Researcher: The site on our target, the protein with UniProt accession Q39962, mixes charged and aromatic side chains on strands with largely polar loops. An antibody has to make up for the water it strips from such a surface. We start from an Fv, with heavy chain (HC), light chain (LC) and target each numbered sequentially, not by an antibody scheme.

Target: DPTDGFTEVPLTEDNFVIQKPYDKPLNDRYSYKNGIRRLWVYENDKPFKVGSPTRPRTEIRIKGHDYSSGVWQFEGQVHVPEGTSGVTVMQVFGAVNKATALQLRVYNGDLKSYKSNSVATDIYNKWLRVNVIHKVGKGEITVFINGQQKLVVNDDGPAEHYFKCGVYAAPDGSSNYMESRWKNIKLYKSDNK

Starting design: VH: QVQLVQSGAEVKKPGASVKVSCKASGYTFTDYYYMAWVRQAPGQGLEWMGLIYPSGGSTWYAQKFQGRVTMTRDTSTSTVYMELSSLRSEDTAVYYCARDTYYWGSFDYWGQGTLVTVSS VL: EIVLTQSPDFQSVTPKEKVTITCQASQSIGDYLLWYQQKPDQSPKLLIKYASESFSGVPSRFSGSGSGTDFTLTINSLEAEDAATYYCQQYDSYPDLTFGGGTKVEIK

Here is the predicted structure of the unmutated complex.
């Protein structure tokens, strides 16, 4: 199991900061009911910050556990409804000279690293368990889907890092409506380097 | 088989610049491998200069070389370049390119080295 | 900056004898230490990663040990072709990499 040898880092609601279109109230793009966090965004929504050239998003930024060393793990279960495409659903933020070290994106029911490496197919309308392990000292990120290792990639150098999940419209185009649902979001740290 | 083939030896005067090339073959150049540059002055040890990520072009330079070194790549020819400016006599060294494995920080394949001599 | 101090600078060793080379880090680097071999007029070759894991194709007479700040490379029975300079390298502070000063091993 990808959590073997890791210790859970407790999270409270204070750790779940929602980045959303700057002109929308929270409940217009986010809900948390019965243990399920629903995050959605439209292609023509405003960016997160006024004046930003970035695409629209509604994402959980996990606050309070930013890291620049060690071995850290994100775990969560994601459900993407059919019709959502061209969207990042999970990311490892922080790299030298660019924003992210990893983006997991959905294109037509396929889950990929950016536009290239496939990690899962036929993902629509079902729950997937996602585990992402970042070994900062080795510059290595490993992705597990439903407990099976699917991808090992290098990060893009040292930075302050954190995990995000939700929906973020991809620069190459997206569906008009984008949604992901997340439950059982957990953070882990290994005592070993 | 993985090969890194570097450009030939160069003789430069103080104040000049040098640009060394490193052509990669035997693997997918834009895959998850970084390329490092490491130099070795005559009779001295190894000194890391920086890294480049060929897929995206991102670079990281050692503090000592910040402002004097530029690393670039050409994905169409699978080649990385290291340019060092404002050369001084202490820059006389063999310059190596080395492939960083996707476990970052270990250099599994090295180029043959390029001797750069800086003399007045 | 993490400084790696190798000892000794130089060894002259009788064939078939054991060679021990040490590398000391200025701060803990866990097991993020590499060993390289460089023969005269050649590029370095990776021998050991993660302080103790042999790289592919490395003869079994080479072994690494240690963690934290104190590391050792051992050649159990020196062969003539092992005459070289050996370097440790840390990658705990990636991408800010540093090398030890080297240990030259000669055949007595």
């Amino acid at each position: 199991d990808p959590t073997d040898g890791f210790t859970e880092v407790p999270l409270t609601e204070d750790n779940f900061v929602i980045q959303k279109p700057y002109d929308k109230p929270l409940n217009d793009r986010y809900s948390y009911k019965n243990g399920i966090r629903r995050l959605w965004v439209y292609e023509n929504d405003k960016p997160f910050k006024v004046g930003s050239p970035t695409r629209p998003r509604t994402e959980i930024r996990i606050k309070g556990h930013d890291y620049s060393s060690g071995v850290w793990q994100f775990e969560g279960q994601v459900h993407v409804p059919e019709g959502t495409s061209g969207v990042t659903v999970m990311q490892v933020f922080g790299a030298v000279n660019k924003a992210t070290a990893l983006q997991l994106r959905v294109y037509n029911g396929d889950l990929k690293s950016y536009k290239s490496n496939s990690v899962a197919t036929d993902i629509y309308n079902k729950w997937l368990r996602v585990n992402v392990i970042h070994k900062v000292g080795k510059g290595e990120i490993t992705v597990f889907i439903n407990g099976q290792q699917k991808l090992v990639v290098n990060d893009d150098g040292p930075a302050e890092h954190y995990f995000k999940c939700g929906v973020y419209a991809a620069p190459d185009g997206s569906s008009n409506y984008m949604e992901s649902r997340w439950k059982n979001i957990k953070l882990y740290k290994s005592d070993n380097k | 088989q993985v090969q890194l083939v570097q450009s030939g030896a160069e003789v430069k005067k103080p104040g000049a610049s040098v640009k060394v090339s490193c052509k990669a073959s035997g693997y997918t150049f834009t895959d998850y491998y970084y390329m490092a540059w490491v130099r070795q002055a005559p009779g001295q040890g190894l000194e890391w200069m920086g890294l480049i990520y060929p897929s995206g072009g991102s670079t990281w330079y050692a503090q000592k070389f910040q402002g004097r070194v530029t690393m670039t790549r050409d994905t169409s020819t699978s080649t990385v370049y290291m340019e060092l400016s404002s050369l001084r006599s202490e820059d006389t060294a063999v310059y190596y390119c080395a492939r960083d494995t996707y476990y970052w920080g270990s250099f599994d394949y090295w180029g043959q080295g390029t001797l750069v001599t800086v003399s007045s | 900056e993490i400084v790696l101090t190798q000892s000794p600078d130089f060894q002259s060793v009788t064939p078939k004898e054991k060679v021990t080379i040490t590398c000391q880090a200025s701060q803990s680097i866990g097991d993020y230490l590499l060993w390289y071999q460089q023969k005269p007029d050649q590029s370095p070759k990776l021998l050991i990663k993660y302080a103790s894991e042999s790289f592919s194709g490395v003869p079994s007479r080479f072994s690494g040990s240690g963690s934290g700040t104190d590391f050792t490379l051992t050649i159990n029975s020196l062969e003539a072709e092992d005459a070289a300079t050996y370097y440790c390298q840390q990658y705990d502070s990636y991408p800010d990499l540093t090398f030890g000063g080297g240990t030259k091993v000669e055949i007595k």

Modeller: Every structure and outcome here comes from a prediction model rather than a measurement, and real binding may differ. The starting design has no reliable placement on the target.

Researcher: The first candidate is HC W104R, in CDR-H3. What does a positive charge in place of the indole do?

Modeller: By the score it is just as poor as the start, which remains the running best. Arginine offers a flexible partner for acidic groups, but the pose is too uncertain before and after to assign contacts.

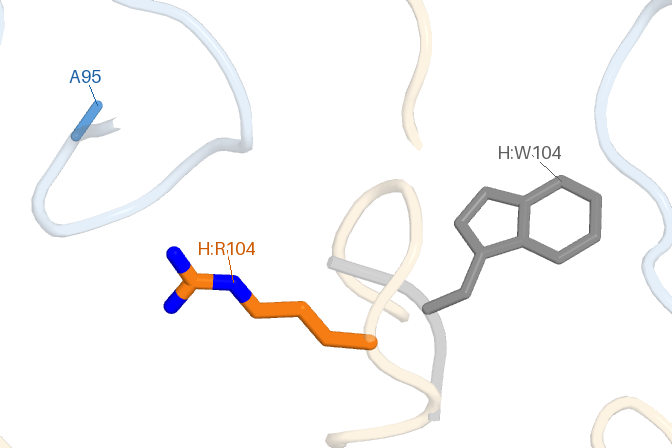
HC W104R is shown near target A95, with the old binder laid onto the new pose, the old side chain gray, the new one orange and the target blue. These views use one predicted model apiece and draw its polar contacts as dashes; a bond that most other predictions lack is treated as absent in the text.

Researcher: And the opposite charge, HC W104E?

Modeller: It scores equally poorly and is not kept. An acid at this position is not enough to give the antibody a definite placement.

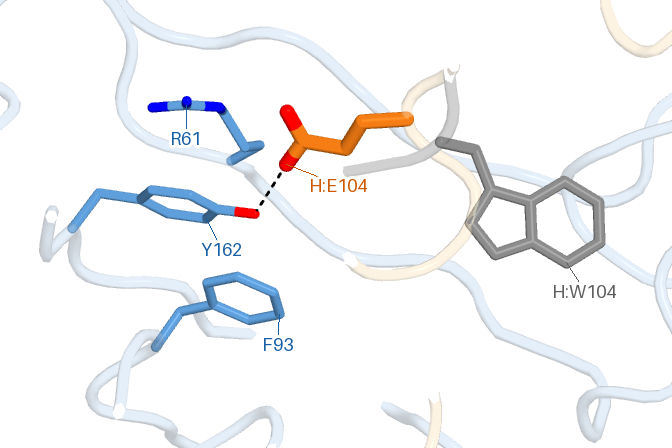
HC W104E is shown with target R61, F93 and Y162, the old binder laid onto the new pose.

Researcher: What about HC D100G/G105E?

Modeller: The score is again no different, so the start stays. The pair moves an acid along CDR-H3 and relocates a flexible glycine, yet no dependable pose emerges.

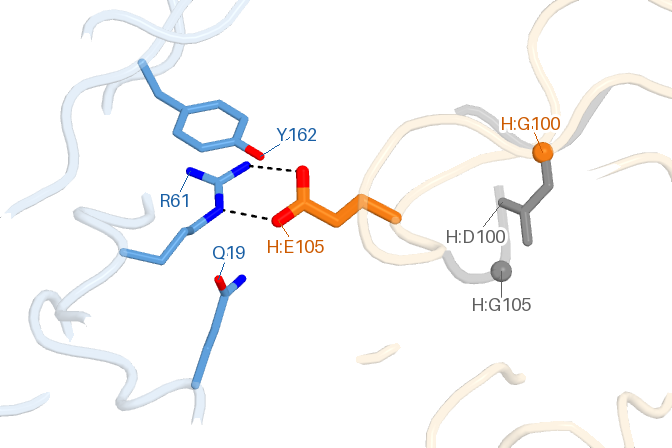
HC D100G/G105E is shown with target Q19, R61 and Y162, the old binder laid onto the new pose.

Researcher: How does HC D100G/W104E fare?

Modeller: It ties with the start and is set aside. The loop loses one acid and gains another in place of its tryptophan, and where it meets the target is still unresolved.

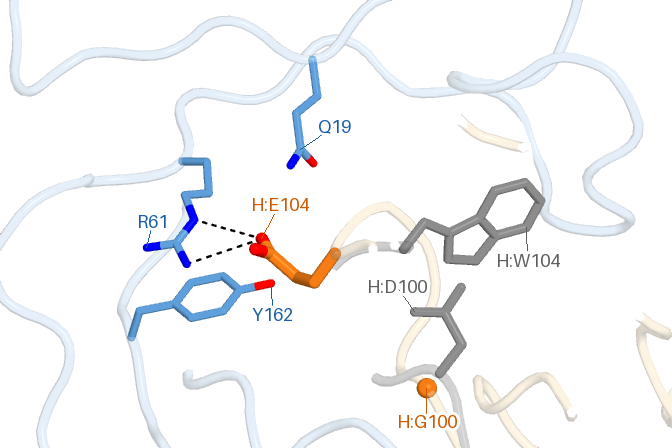
HC D100G/W104E is shown with target Q19, R61 and Y162, the old binder laid onto the new pose.

Researcher: And HC Y103D/W104E?

Modeller: It is just as poor by the score, but it is carried forward as the running best. Two neighbouring aromatics in CDR-H3 become acids, making the loop less bulky and more negative. The pose remains too doubtful to say what either touches.

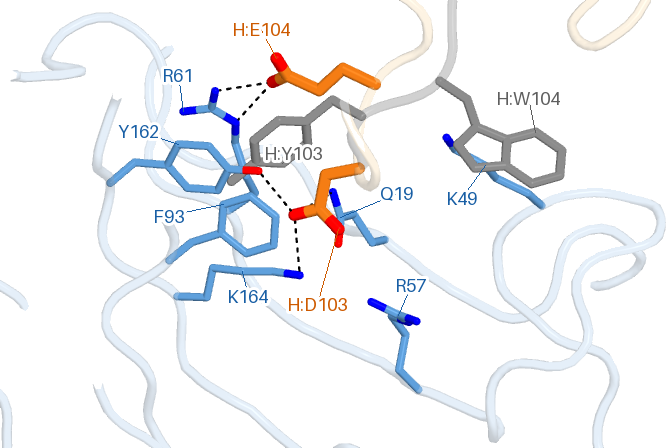
HC Y103D/W104E is shown with target R57, R61, Y162 and K164, the old binder laid onto the new pose.

Researcher: On that background, what comes of HC D100G/T101Y/S106W/Y109L, all in CDR-H3?

Modeller: This candidate is far superior by the score and becomes the running best. There is now a pose to interpret. HC Y101 lies against target F93 and A99 and hydrogen-bonds to the backbone of target A95. HC W106 only grazes target R61, while HC G100 and L109 make no consistent contact.

The inherited acids have partners too: HC D103 forms salt bridges with target R57 and K164, and HC E104 with target R61. The tyrosine plausibly supplies a broad packing surface that threonine lacks, and the other mutations may reshape the loop. Since all four arrive together, none can take the credit alone.

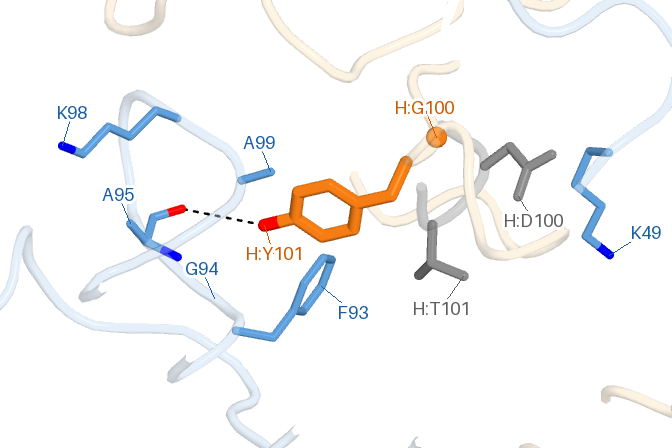
HC T101Y and D100G are shown with target F93, A95, K98 and A99.

Researcher: What happens with HC G26I/D103V plus LC Y32L?

Modeller: The result is inferior by the score, so the running best stands. HC V103 keeps the aspartate's contact with target F48 and adds target F93, but cannot form the salt bridges to target R57 and K164. In CDR-H1, HC I26 merely brushes target N97, much as the glycine does. HC T28 loses its hydrogen bonds to that residue, although HC Y27 gains one. LC position 32, in CDR-L1, has no lasting contact either way. Depriving two positive charges of their partner is a likely cost, though this candidate does not isolate it.

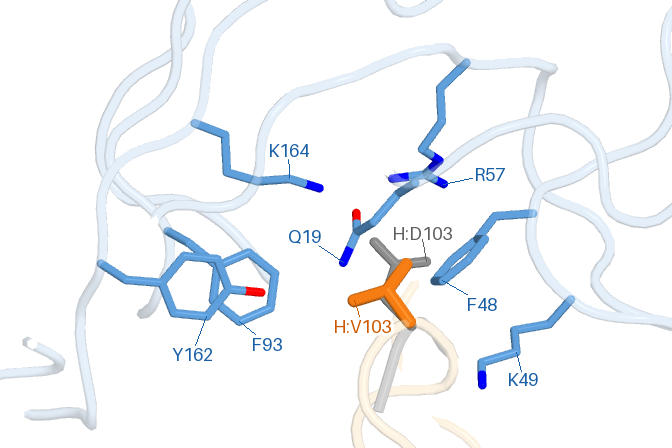
HC D103V is shown with target F48, R57, F93 and K164.

Researcher: What about HC E104D/G105Y?

Modeller: It scores about level and is not adopted. HC E104 has a salt bridge to target R61 and a hydrogen bond to target Y162. The shorter aspartate has neither, making a backbone hydrogen bond with target K49 instead. HC Y105 also rests against that lysine, where the glycine has no regular partner. The new contacts may offset the lost ones, which suggests that this salt bridge is replaceable.

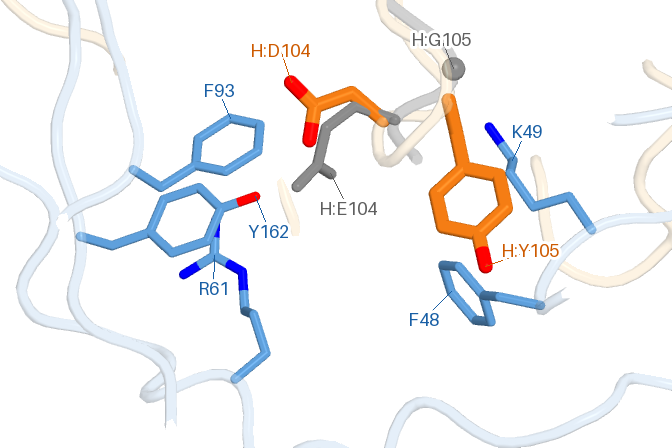
HC E104D/G105Y is shown with target K49, R61 and Y162.

Researcher: How does HC Y102S do together with LC Y50W/F55H?

Modeller: It is superior by the score, and all three mutations enter the running best. In CDR-L2, LC Y50 touches only target K63, whereas the larger tryptophan spans target V17, R61 and K63. An indole suits both a valine and the long stems of basic side chains. LC H55 sits against target E160, as the phenylalanine does.

In CDR-H3, HC S102 gives up the tyrosine's packing against target P53 and T54, and only skims target K49, S52 and T54. The tryptophan looks the likeliest contributor, but this candidate alone cannot separate the three.

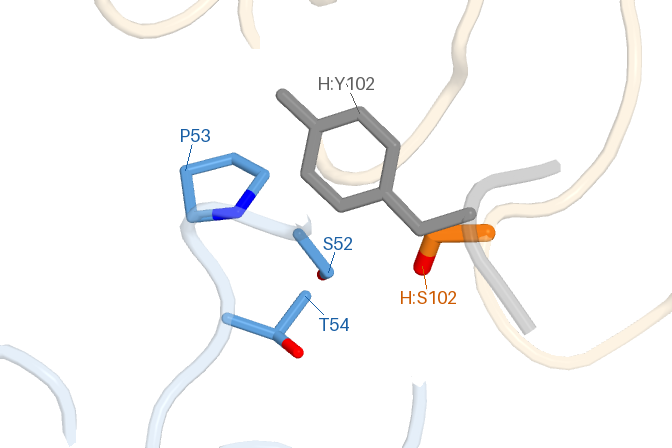
HC Y102S is shown with target S52, P53 and T54.

Researcher: Then what does the single reversion LC W50Y do?

Modeller: By the score it is inferior, so the tryptophan stays. Tyrosine retains target K63 but loses target V17 and R61. Contacts also shift further away, with HC D31 leaving target K98 and A99, and HC W60 meeting target V50 and G51. This isolates a benefit of LC W50, probably from its wider ring system.

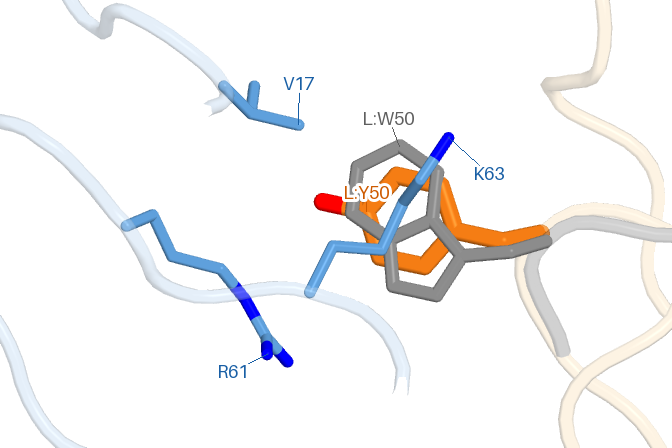
LC W50Y is shown with target V17, R61 and K63.

Researcher: And HC S102Y combined with LC W50Y?

Modeller: That is also inferior to the running best, and neither mutation is kept. HC Y102 regains its packing against target P53 and T54, while LC Y50 again reaches only target K63. The restored packing apparently fails to make up for the missing tryptophan. It does not follow that serine is the better residue at HC position 102.

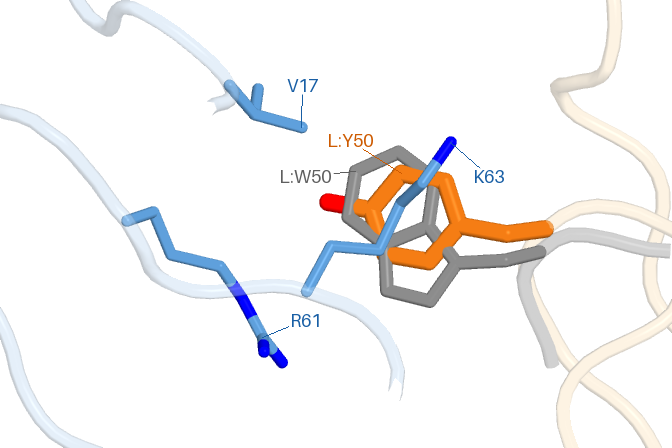
LC W50Y is shown in this double mutant with target V17, R61 and K63.

Researcher: What about LC H55F alone?

Modeller: It comes out superior by the score and becomes the running best. Both rings lie against target E160, so the local contacts do not explain the difference. Elsewhere, a close approach between the like charges of HC D103 and target E59 disappears, as does the packing of HC Y33 against target K98. Relief of that repulsion might contribute.

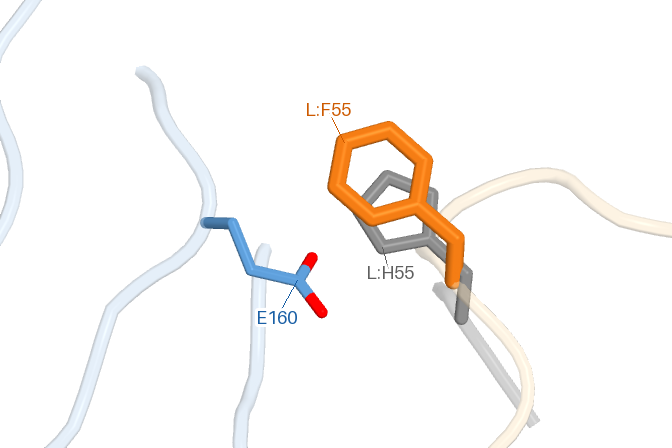
LC H55F is shown with target E160.

Researcher: HC E104W puts the starting residue back. How does it fare?

Modeller: It is inferior by the score, and the glutamate is retained. Tryptophan still packs against and hydrogen-bonds to target Y162, and adds target F93, but the salt bridge to target R61 goes. Next door, HC D103 loses its bridge to target K164, and LC F55 comes away from target E160. Since the earlier aspartate candidate gives up target R61 at little cost, I infer that the trouble includes the indole's bulk disturbing other contacts.

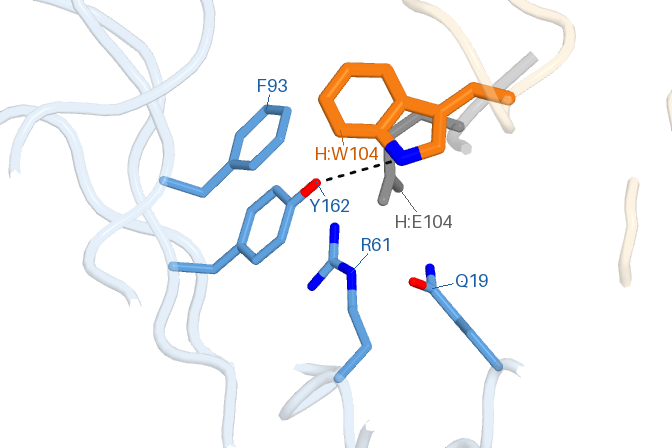
HC E104W is shown with target Q19, R61, F93 and Y162.

Researcher: And HC D103E/E104N with LC F55Y?

Modeller: The score is roughly unchanged, and the running best stays. The longer HC E103 preserves the contact with target F48 and the bridges to target R57 and K164. It adds packing against target F93 and hydrogen bonds to target Q19 and Y162. Neutral HC N104 loses the bridge to target R61 and only lightly touches target K49 and Y162. LC Y55 remains against target E160. Gains at one CDR-H3 position may balance losses at the next.

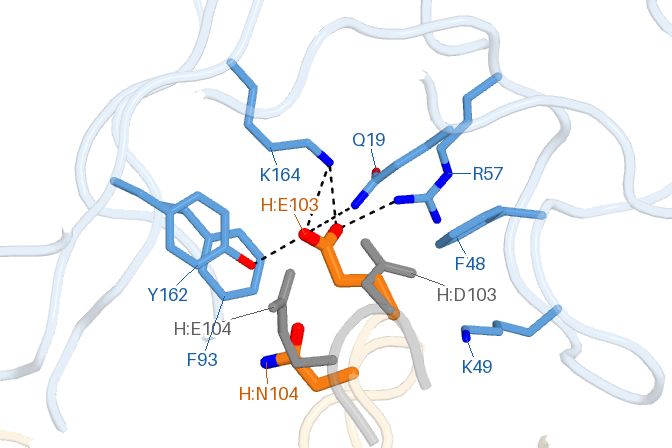
HC D103E/E104N is shown with target Q19, F48, R57, F93, Y162 and K164.

Researcher: Which design is best overall?

Modeller: The one carrying HC D100G/T101Y/Y102S/Y103D/W104E/S106W/Y109L and LC Y50W. It is far superior to the start by the score, and its interface is predicted with confidence.

Final design: VH: QVQLVQSGAEVKKPGASVKVSCKASGYTFTDYYYMAWVRQAPGQGLEWMGLIYPSGGSTWYAQKFQGRVTMTRDTSTSTVYMELSSLRSEDTAVYYCARGYSDEGWFDLWGQGTLVTVSS VL: EIVLTQSPDFQSVTPKEKVTITCQASQSIGDYLLWYQQKPDQSPKLLIKWASESFSGVPSRFSGSGSGTDFTLTINSLEAEDAATYYCQQYDSYPDLTFGGGTKVEIK

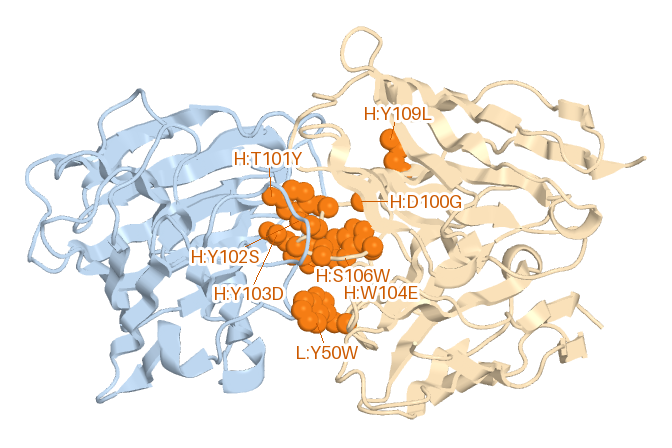
The whole final complex is shown with the target pale blue, the binder pale orange and the side chains that differ from the start as orange spheres.

Researcher: So what does this target want from a binder?

Modeller: The predictions favor a CDR-H3 that combines acids with aromatic packing, since the acid mutations alone give no reliable pose. HC position 103 suits aspartate or glutamate, facing target R57 and K164. HC E104 pairs with target R61 and Y162, though smaller polar residues are tolerated there alongside other mutations. HC Y101 covers target F93 and A99, with its benefit seen only as part of a group.

In CDR-L2, single mutations support tryptophan over tyrosine at LC position 50, against target V17 and K63, and phenylalanine over histidine at LC position 55. Unchanged residues extend the modelled interface: HC T28 hydrogen-bonds to the backbone of target N97, HC Y53 lies along target G51 to P53, and LC K49 forms salt bridges with target D66 and E160.

For predicted binding, the things to avoid are a bulky tryptophan at HC position 104, a smaller ring at LC position 50, histidine at LC position 55 and, less certainly, a hydrophobic replacement for the acid at HC position 103.